Q: The target is bacterial thioredoxin: MVLKFTDANFEDEVINSDMPVLVDFWAEWCGPCRMIAPIIERLAIDYLGQVKVGKLNVDENRETAIALGIMSIPTVMIFKDGKVLDTIIGYQPENVFREKIEKALKK

The starting nanobody, numbered sequentially along its chain, is: QVKLQESGGGLVQPGESLTLSCAVSVRISDDVSAGWYRQAPGKQREMVASIIDRGKTDYLDSVKGRFTVSRDNTKNTVKLQMNSLKPEDTAIYYCNAAFHYGRYARFYWGQGTQVTVSS

The predicted pose of the binder on its target:
């Protein structure tokens, strides 16, 4: 299940998380964002219990997007222990996301 | 390099109007998403108005009915008509636009224009 991250819950759900968190930064008007949505959904299923997977709409949650310096979408960030471990910008094949997740799980 | 430049800010009295203009250095195609943001002293930057690639508009609740966002793609311009201005509207106003580049869309920001509504 892909979680919904917001300005209100980002600190608790992402920064203070006990497990790695994958965050997909997106917007409704963003064509490439729609292209990675099925990938994000598969990752949420496949890594359930190991990685928290969610999305943050940058139009609805500008505080977080600005604070993290989001200049392009889709942007996928992987957080571990409250810091950004990896960033993936733009559409990429699914294996790129899996490699980054596996790297985060080994640490 | 896309460049955005705001103009039209200034000092006004409550109830007056201002038109902000954002000049865009490249051609605006229909798939460009644009908007206006503001940042008041001691507050975080917030979206005020947006106009997306199908011409759909959205507004911060407190400005609905008073502000109108529009764009003129032939003049590469995004505008914000601000009517019935209140002291609470005092802020630096920033133009923002997003352009598509195949695998992603990239945001560009202007440097801002000050709007001050006397109290």
């Amino acid at each position: 299940m892909v979680l919904k991250f917001t300005d209100a819950n980002f600190e608790d759900e992402v920064i203070n998380s006990d497990m790695p968190v994958l965050v997909d930064f997106w917007a409704e008007w963003c064509g490439p964002c729609r292209m990675i949505a099925p990938i994000i959904e598969r990752l949420a299923i496949d890594y359930l219990g190991q990685v928290k997977v969610g999305k943050l709409n940058v139009d609805e949650n500008r505080e977080t997007a600005i604070a993290l310096g989001i200049m392009s979408i889709p942007t996928v960030m992987i957080f571990k222990d409250g810091k950004v471990l990896d960033t993936i910008i733009g559409y990429q094949p699914e294996n790129v996301f899996r490699e980054k997740i596996e790297k985060a799980l080994k640490k | 390099q896309v460049k955005l430049q705001e103009s039209g800010g200034g000092l006004v009295q409550p109830g007056e109007s201002l038109t902000l203009s954002c000049a865009v250095s490249v051609r605006i195609s229909d798939d460009v998403s644009a908007g206006w943001y503001r940042q008041a002293p001691g507050k975080q930057r917030e979206m005020v108005a947006s106009i997306i690639d199908r011409g759909k508009t959205d507004y911060l609740d407190s400005v609905k009915g008073r502000f109108t966002v529009s764009r003129d793609n032939t003049k590469n311009t995004v505008k914000l008509q601000m009517n019935s201005l209140k002291p609470e509207d005092t802020a630096i106003y920033y133009c923002n636009a997003a352009f598509h580049y195949g695998r992603y869309a990239r945001f560009y920001w202007g440097q801002g224009t000050q709007v001050t509504v006397s109290s």

A: Every structure and every verdict on binding here is computed, not measured.

Q: The first mutation is Y104I in the binder's CDR3, where Tyr104 only grazes the target's Pro32, Ser72, Ile73, Pro74 and Gly90. Does it reduce predicted affinity?

A: Yes, sharply, and the mutant cannot be placed on the target with confidence. Such light contacts don't explain so large a drop. The starting design stays.

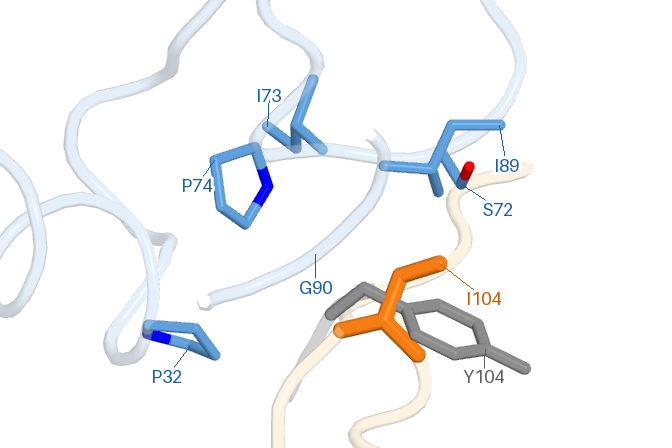
Y104I near the target's Pro32, Ser72 and Gly90, with the old side chain gray, the new one orange and target residues blue. Only one of the repeated predictions is pictured each time, with dashes for its possible hydrogen bonds; some don't hold up in repeat predictions, and the text doesn't count them.

Q: The next mutant combines S33Y in CDR1 with Y104V and A105V in CDR3. The binder's Ser33 and Ala105 lie against the target's Trp29, Ala105 also hydrogen-bonds backbone to backbone with its Ile73, and Tyr104 makes only glancing contact. Is the set expected to enhance or reduce affinity?

A: It is expected to enhance it, and becomes the best design so far. Tyr33 keeps the Trp29 contact and Val104 settles against the target's Gly90. Val105 retains Ala105's contacts and adds packing on the target's Cys30, Pro32 and Ile73, while the binder's His100 loosens from Trp29. Fuller nonpolar packing may be the reason, but no single mutation can take the credit.

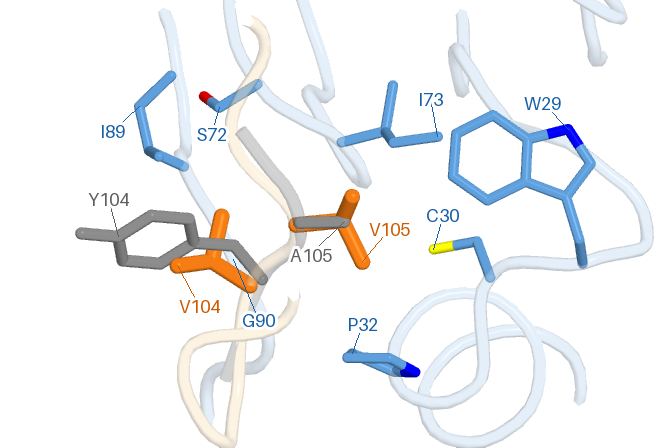
A105V and Y104V beside the target's Trp29, Cys30, Pro32, Ile73 and Gly90.

Q: His100 in CDR3 now just brushes the target from Trp29 to Pro32. Imagine a version differing only by H100Q. How would predicted affinity compare?

A: It would be comparable. Gln100 rests on Pro32, but that contact apparently adds little, and His100 stays.

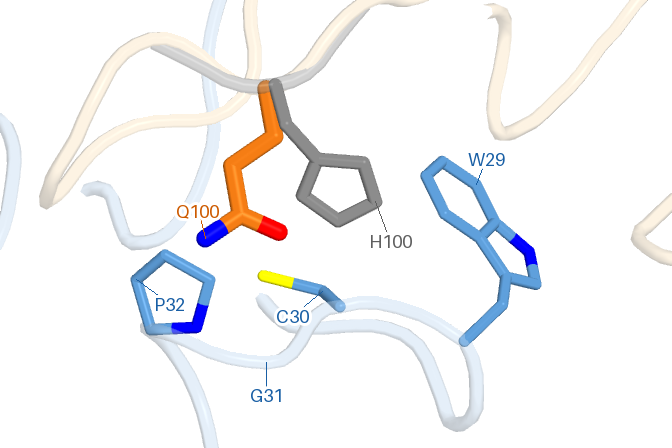
H100Q near the target's Trp29, Gly31 and Pro32.

Q: Phe107 in CDR3 sits against the target's Trp29, Met71, Ser72 and Ile73, with a backbone hydrogen bond to Met71. Does F107W cost any predicted binding?

A: Yes, some is lost. Trp107 keeps those contacts and reaches the target's Val58, and the binder's Arg106 meets Ser72, but Val105 no longer packs on Ile73. The larger ring may displace its neighbors, so Phe107 stays.

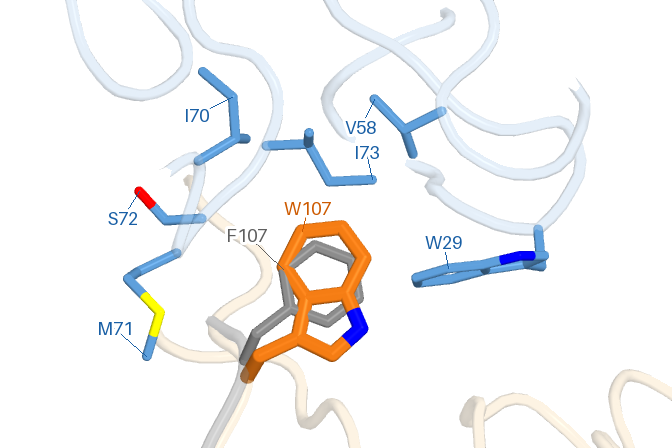
F107W among the target's Trp29, Val58, Met71 and Ile73.

Q: Would F107T, at that same site between the target's Trp29 and Met71, be worth keeping for binding?

A: No, predicted binding declines steeply, and no reliable pose emerges. Threonine is probably too small and polar to replace a phenyl ring in this largely hydrophobic spot.

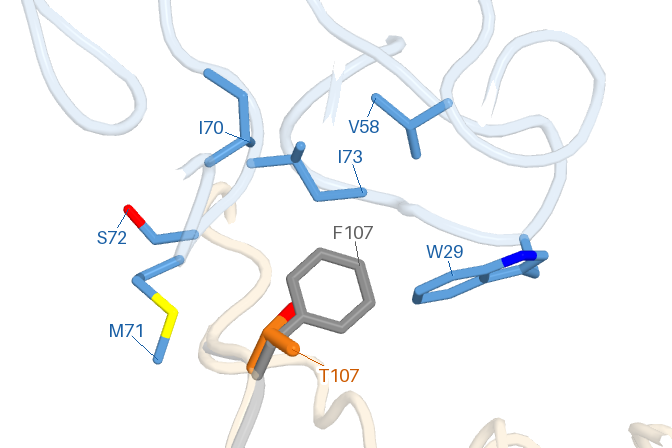
F107T laid onto the earlier design's pose, near the target's Trp29, Met71 and Ile73.

Q: With F107M replacing that same ring, is the binder predicted to become less sticky?

A: Yes, less sticky. Met107 keeps the backbone bond and most of the packing, but trades the target's Ile73 for Ile70, while the binder's Arg45 picks up the target's Ile66. A flexible chain seems to fill this site less well than a flat ring, and Phe107 remains.

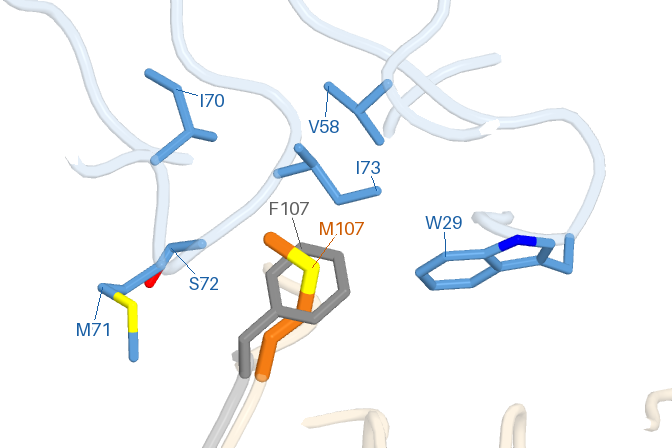
F107M among the target's Trp29, Ile70, Met71 and Ile73.

Q: Back to the binder's His100, at the fringe of the target's Trp29 to Pro32 stretch. Does H100D reduce predicted affinity?

A: No, it raises it, giving a new best design so far. Asp100 only skims the target's Gly31 and Pro32, so contacts don't explain the gain. Since neutral glutamine made no difference, the negative charge may matter.

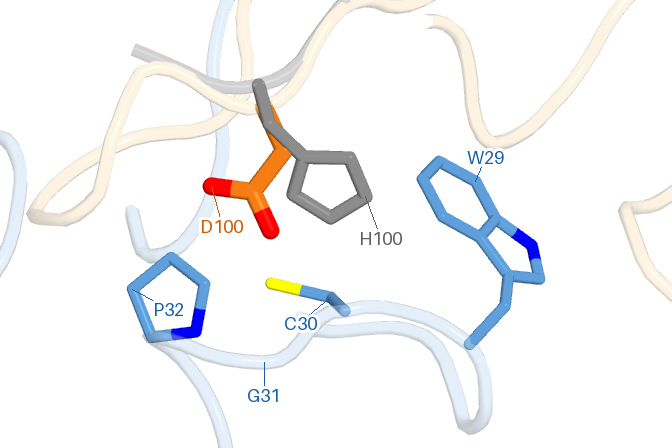
H100D near the target's Gly31 and Pro32.

Q: Arg54 in CDR2 has no lasting contact with the target. Is R54A expected to enhance or reduce affinity?

A: It is expected to do neither. Ala54 is also out of contact, which likely explains the tolerance. The binder's Tyr37 gains packing on the target's Arg62, but the mutation is not carried forward.

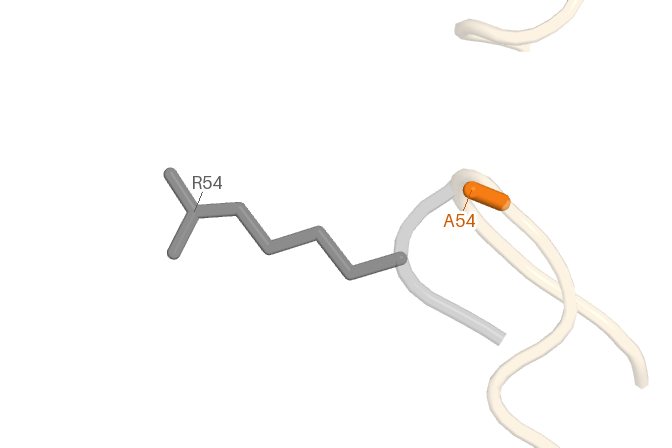
R54A, with no target residue close enough to draw.

Q: The binder's Tyr33 and CDR2 residue Ile52 both lean on the target's Trp29, Tyr33 now hydrogen-bonds to its Arg62, and Val104 rests on its Gly90. How would a version with Y33R, I52G and V104L compare?

A: Its predicted affinity is lower, so it is set aside. Arg33 keeps Trp29 but not the Arg62 bond, Gly52 loses contact, and Leu104 stays on Gly90. Elsewhere the binder's Gln44 and Arg103 gain contacts with the target's Glu63 and Tyr91, while Tyr37 leaves its Ile66. Weaker support around Trp29 and Arg62 is a plausible cause, though the mutations cannot be separated.

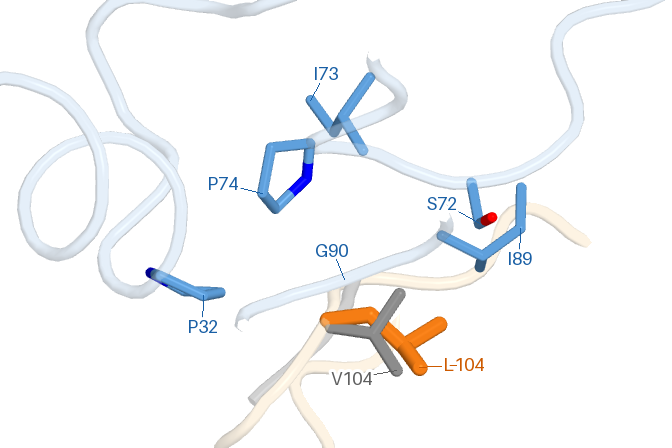
V104L near the target's Pro32, Ile89 and Gly90.

Q: Asp58 in CDR2 lies at the edge of contact with the target's Arg62. Does D58N cost any predicted binding?

A: Yes, some is lost, and Asn58 makes no stable contact. The two side chains are similar in shape, which suggests that the attraction of opposite charges matters even at this distance. Asp58 stays.

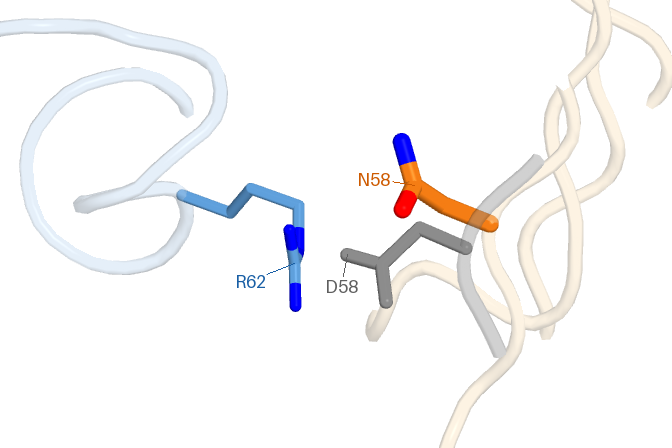
D58N near the target's Arg62.

Q: The binder's Val105 nestles against the target's Trp29, Cys30, Pro32 and Ile73, with a backbone bond to Ile73. Would V105H be worth keeping?

A: No, predicted binding declines. His105 preserves the backbone bond and the other contacts but stops packing on Ile73. A polar ring probably fits this nonpolar niche less well than valine's compact branches.

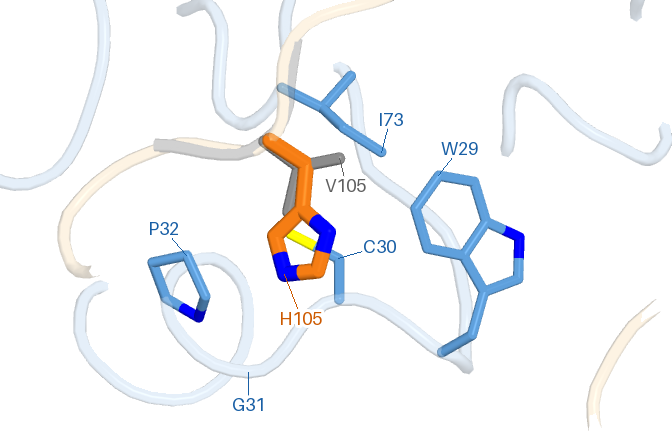
V105H among the target's Trp29, Cys30, Pro32 and Ile73.

Q: In CDR3, Ala98 touches the target's Trp29, Arg103 lies along its Tyr91 with a backbone bond, and Val104 meets its Gly90. With A98W, R103F and V104S together, is the binder predicted to become less sticky?

A: Yes, far less, and none is kept. Trp98 extends to the target's Ser72 and Ile73, Phe103 preserves the Tyr91 contacts, and Ser104 makes only faint contact. The binder's Ile52 and Phe107 lose Trp29, and Val105 loses its packing on Ile73. Crowding by tryptophan could explain this, but any of the three may contribute.

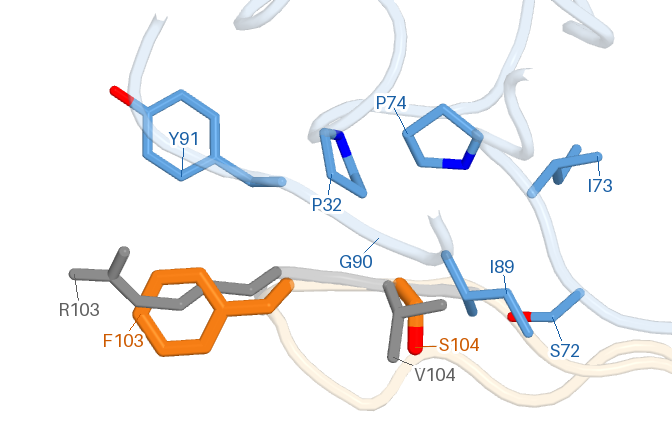
R103F and V104S near the target's Pro32, Gly90 and Tyr91.

Q: Asp31 in CDR1 makes no consistent contact with the target. Does D31A reduce predicted affinity?

A: No, it raises it, and this becomes the best design so far. Ala31 is also out of contact, but the binder's framework Gln44 gains a hydrogen bond to the target's Glu63 backbone, and Asp100 closes onto its Pro32. The effect looks indirect, perhaps through loop shape or charge.

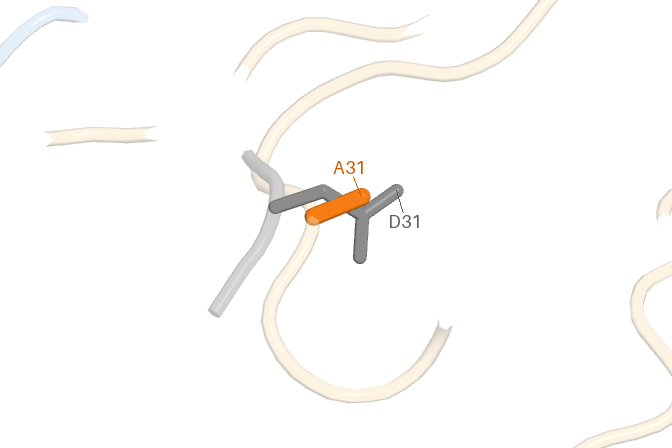
D31A, with no target residue near enough to show.

Q: The binder's Tyr33 rests on the target's Trp29 and hydrogen-bonds to its Arg62. Is Y33R alone expected to enhance or reduce affinity?

A: It is expected to reduce it, so Tyr33 stays. Arg33 keeps Trp29 and forms a salt bridge with the target's Asp59, and the binder's Phe107 reaches the target's Ile70. However, the Arg62 bond goes, as do the new Gln44 and Asp100 contacts. A positive charge near Arg62 may cost more than the salt bridge returns.

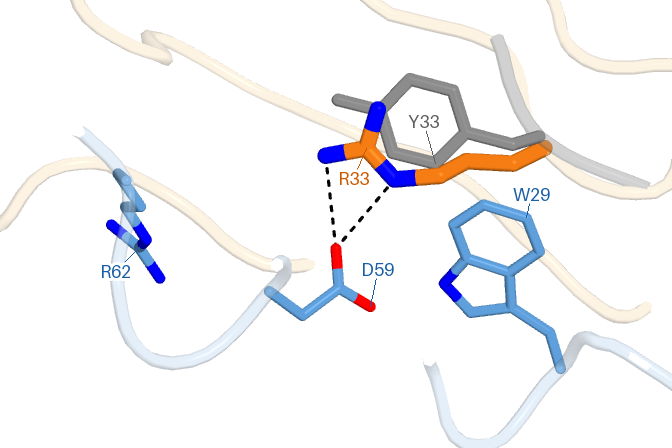
Y33R beside the target's Trp29, Asp59 and Arg62.

Q: The binder's Val105 now packs against the target's Cys30, Pro32 and Ile73. How would a version differing only by V105Y compare?

A: Its predicted affinity is lower, and Val105 stays. Tyr105 keeps the backbone bond, reaches the target's Trp29 and hydrogen-bonds to its Gly31 backbone. Like histidine, though, it gives up packing on Ile73, and the binder's Asp100 slips off Pro32. The niche seems poorly shaped for rings.

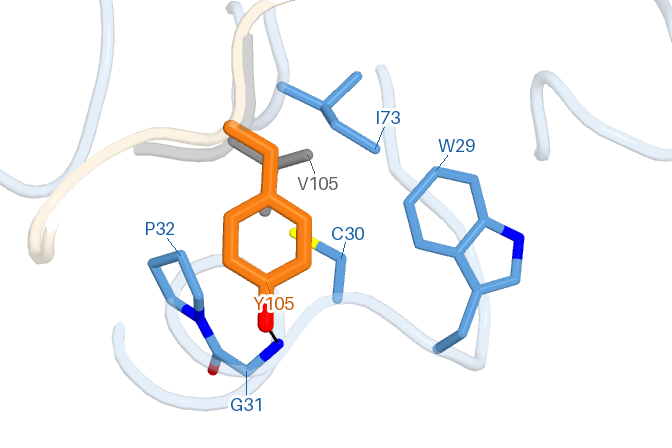
V105Y among the target's Trp29, Gly31, Pro32 and Ile73.

Q: The binder's Asp100 sits against the target's Pro32. Does D100Q cost any predicted binding?

A: Yes, some is lost, so Asp100 stays. Gln100 still meets Pro32, and the binder's Arg103 gains the target's Met35. But Gln44 loses its Glu63 bond, and a salt bridge between the binder's Asp58 and the target's Arg62 disappears. Aspartate may favor a better overall seating, as it outperforms both histidine and glutamine.

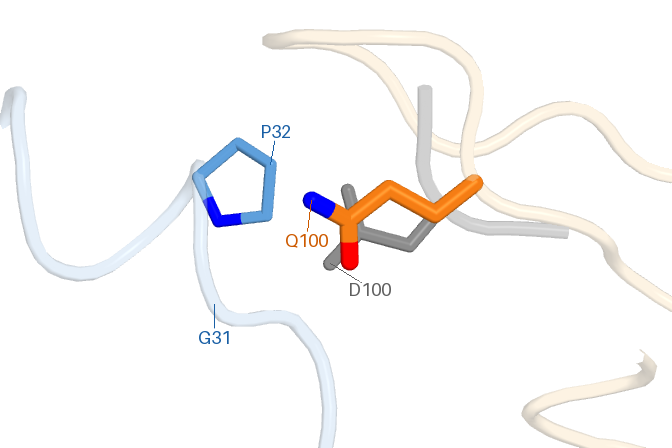
D100Q near the target's Gly31 and Pro32.

Q: The binder's Arg103 packs along the target's Tyr91, and their backbones hydrogen-bond. Would R103N be worth keeping?

A: Not especially, as predicted binding hardly changes. Asn103 loses the packing but keeps the backbone bond, suggesting that the side chain contributes little. Arg103 stays.

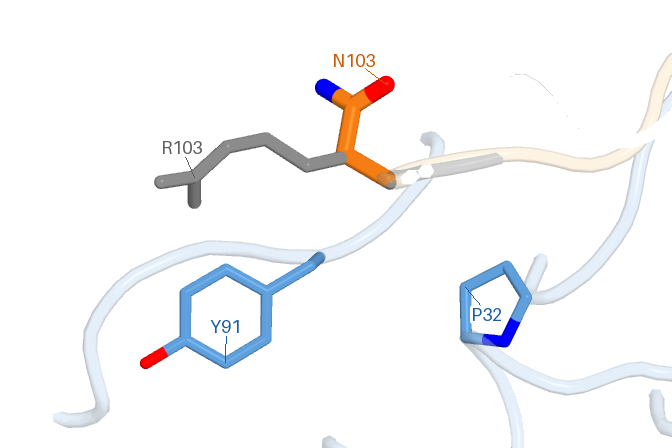
R103N near the target's Pro32 and Tyr91.

Q: Which design is best overall?

A: The one carrying D31A, S33Y, H100D, Y104V and A105V, with a confidently modelled interface and far better predicted binding than the start: QVKLQESGGGLVQPGESLTLSCAVSVRISDAVYAGWYRQAPGKQREMVASIIDRGKTDYLDSVKGRFTVSRDNTKNTVKLQMNSLKPEDTAIYYCNAAFDYGRVVRFYWGQGTQVTVSS

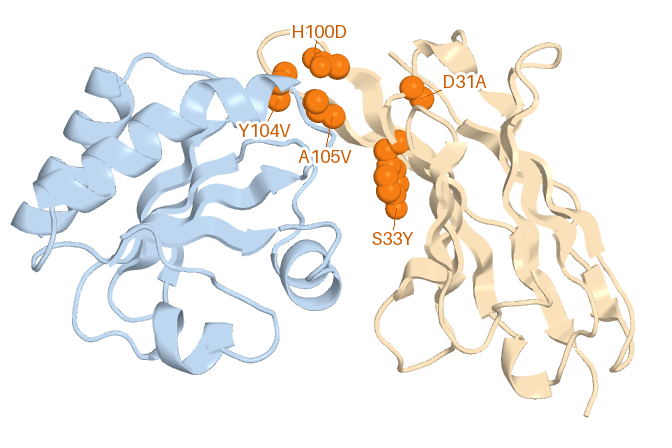
The final complex, with the target pale blue, the binder pale orange and side chains that differ from the start as orange spheres.

Q: What does this target want from a binder?

A: The predictions favor a CDR3 whose backbone hydrogen-bonds from positions 103, 105 and 107 to the target's Tyr91, Ile73 and Met71. They favor phenylalanine at 107 and compact valine at 105, both packing on Ile73, while 103 tolerates asparagine. Valine at 104 accompanies the gains, though its own share is unknown.

The target's Trp29 is surrounded by the binder's Val32, Tyr33, Ile52, Ala98 and Phe107. Its Arg62 takes hydrogen bonds from Tyr33 and Tyr37 and a salt bridge from Asp58. The framework helps too, with Gln44, Met47 and Trp109 meeting the target's Glu63, Arg62 and Met71. Aspartate at binder position 100 and alanine at 31 are favored for less clear reasons.

The predictions argue against rings at 105, tryptophan, methionine or threonine at 107, arginine at 33, neutral amides at 58 or 100, and isoleucine at 104 in the starting design. Extra contacts tend not to help when they displace the existing ones.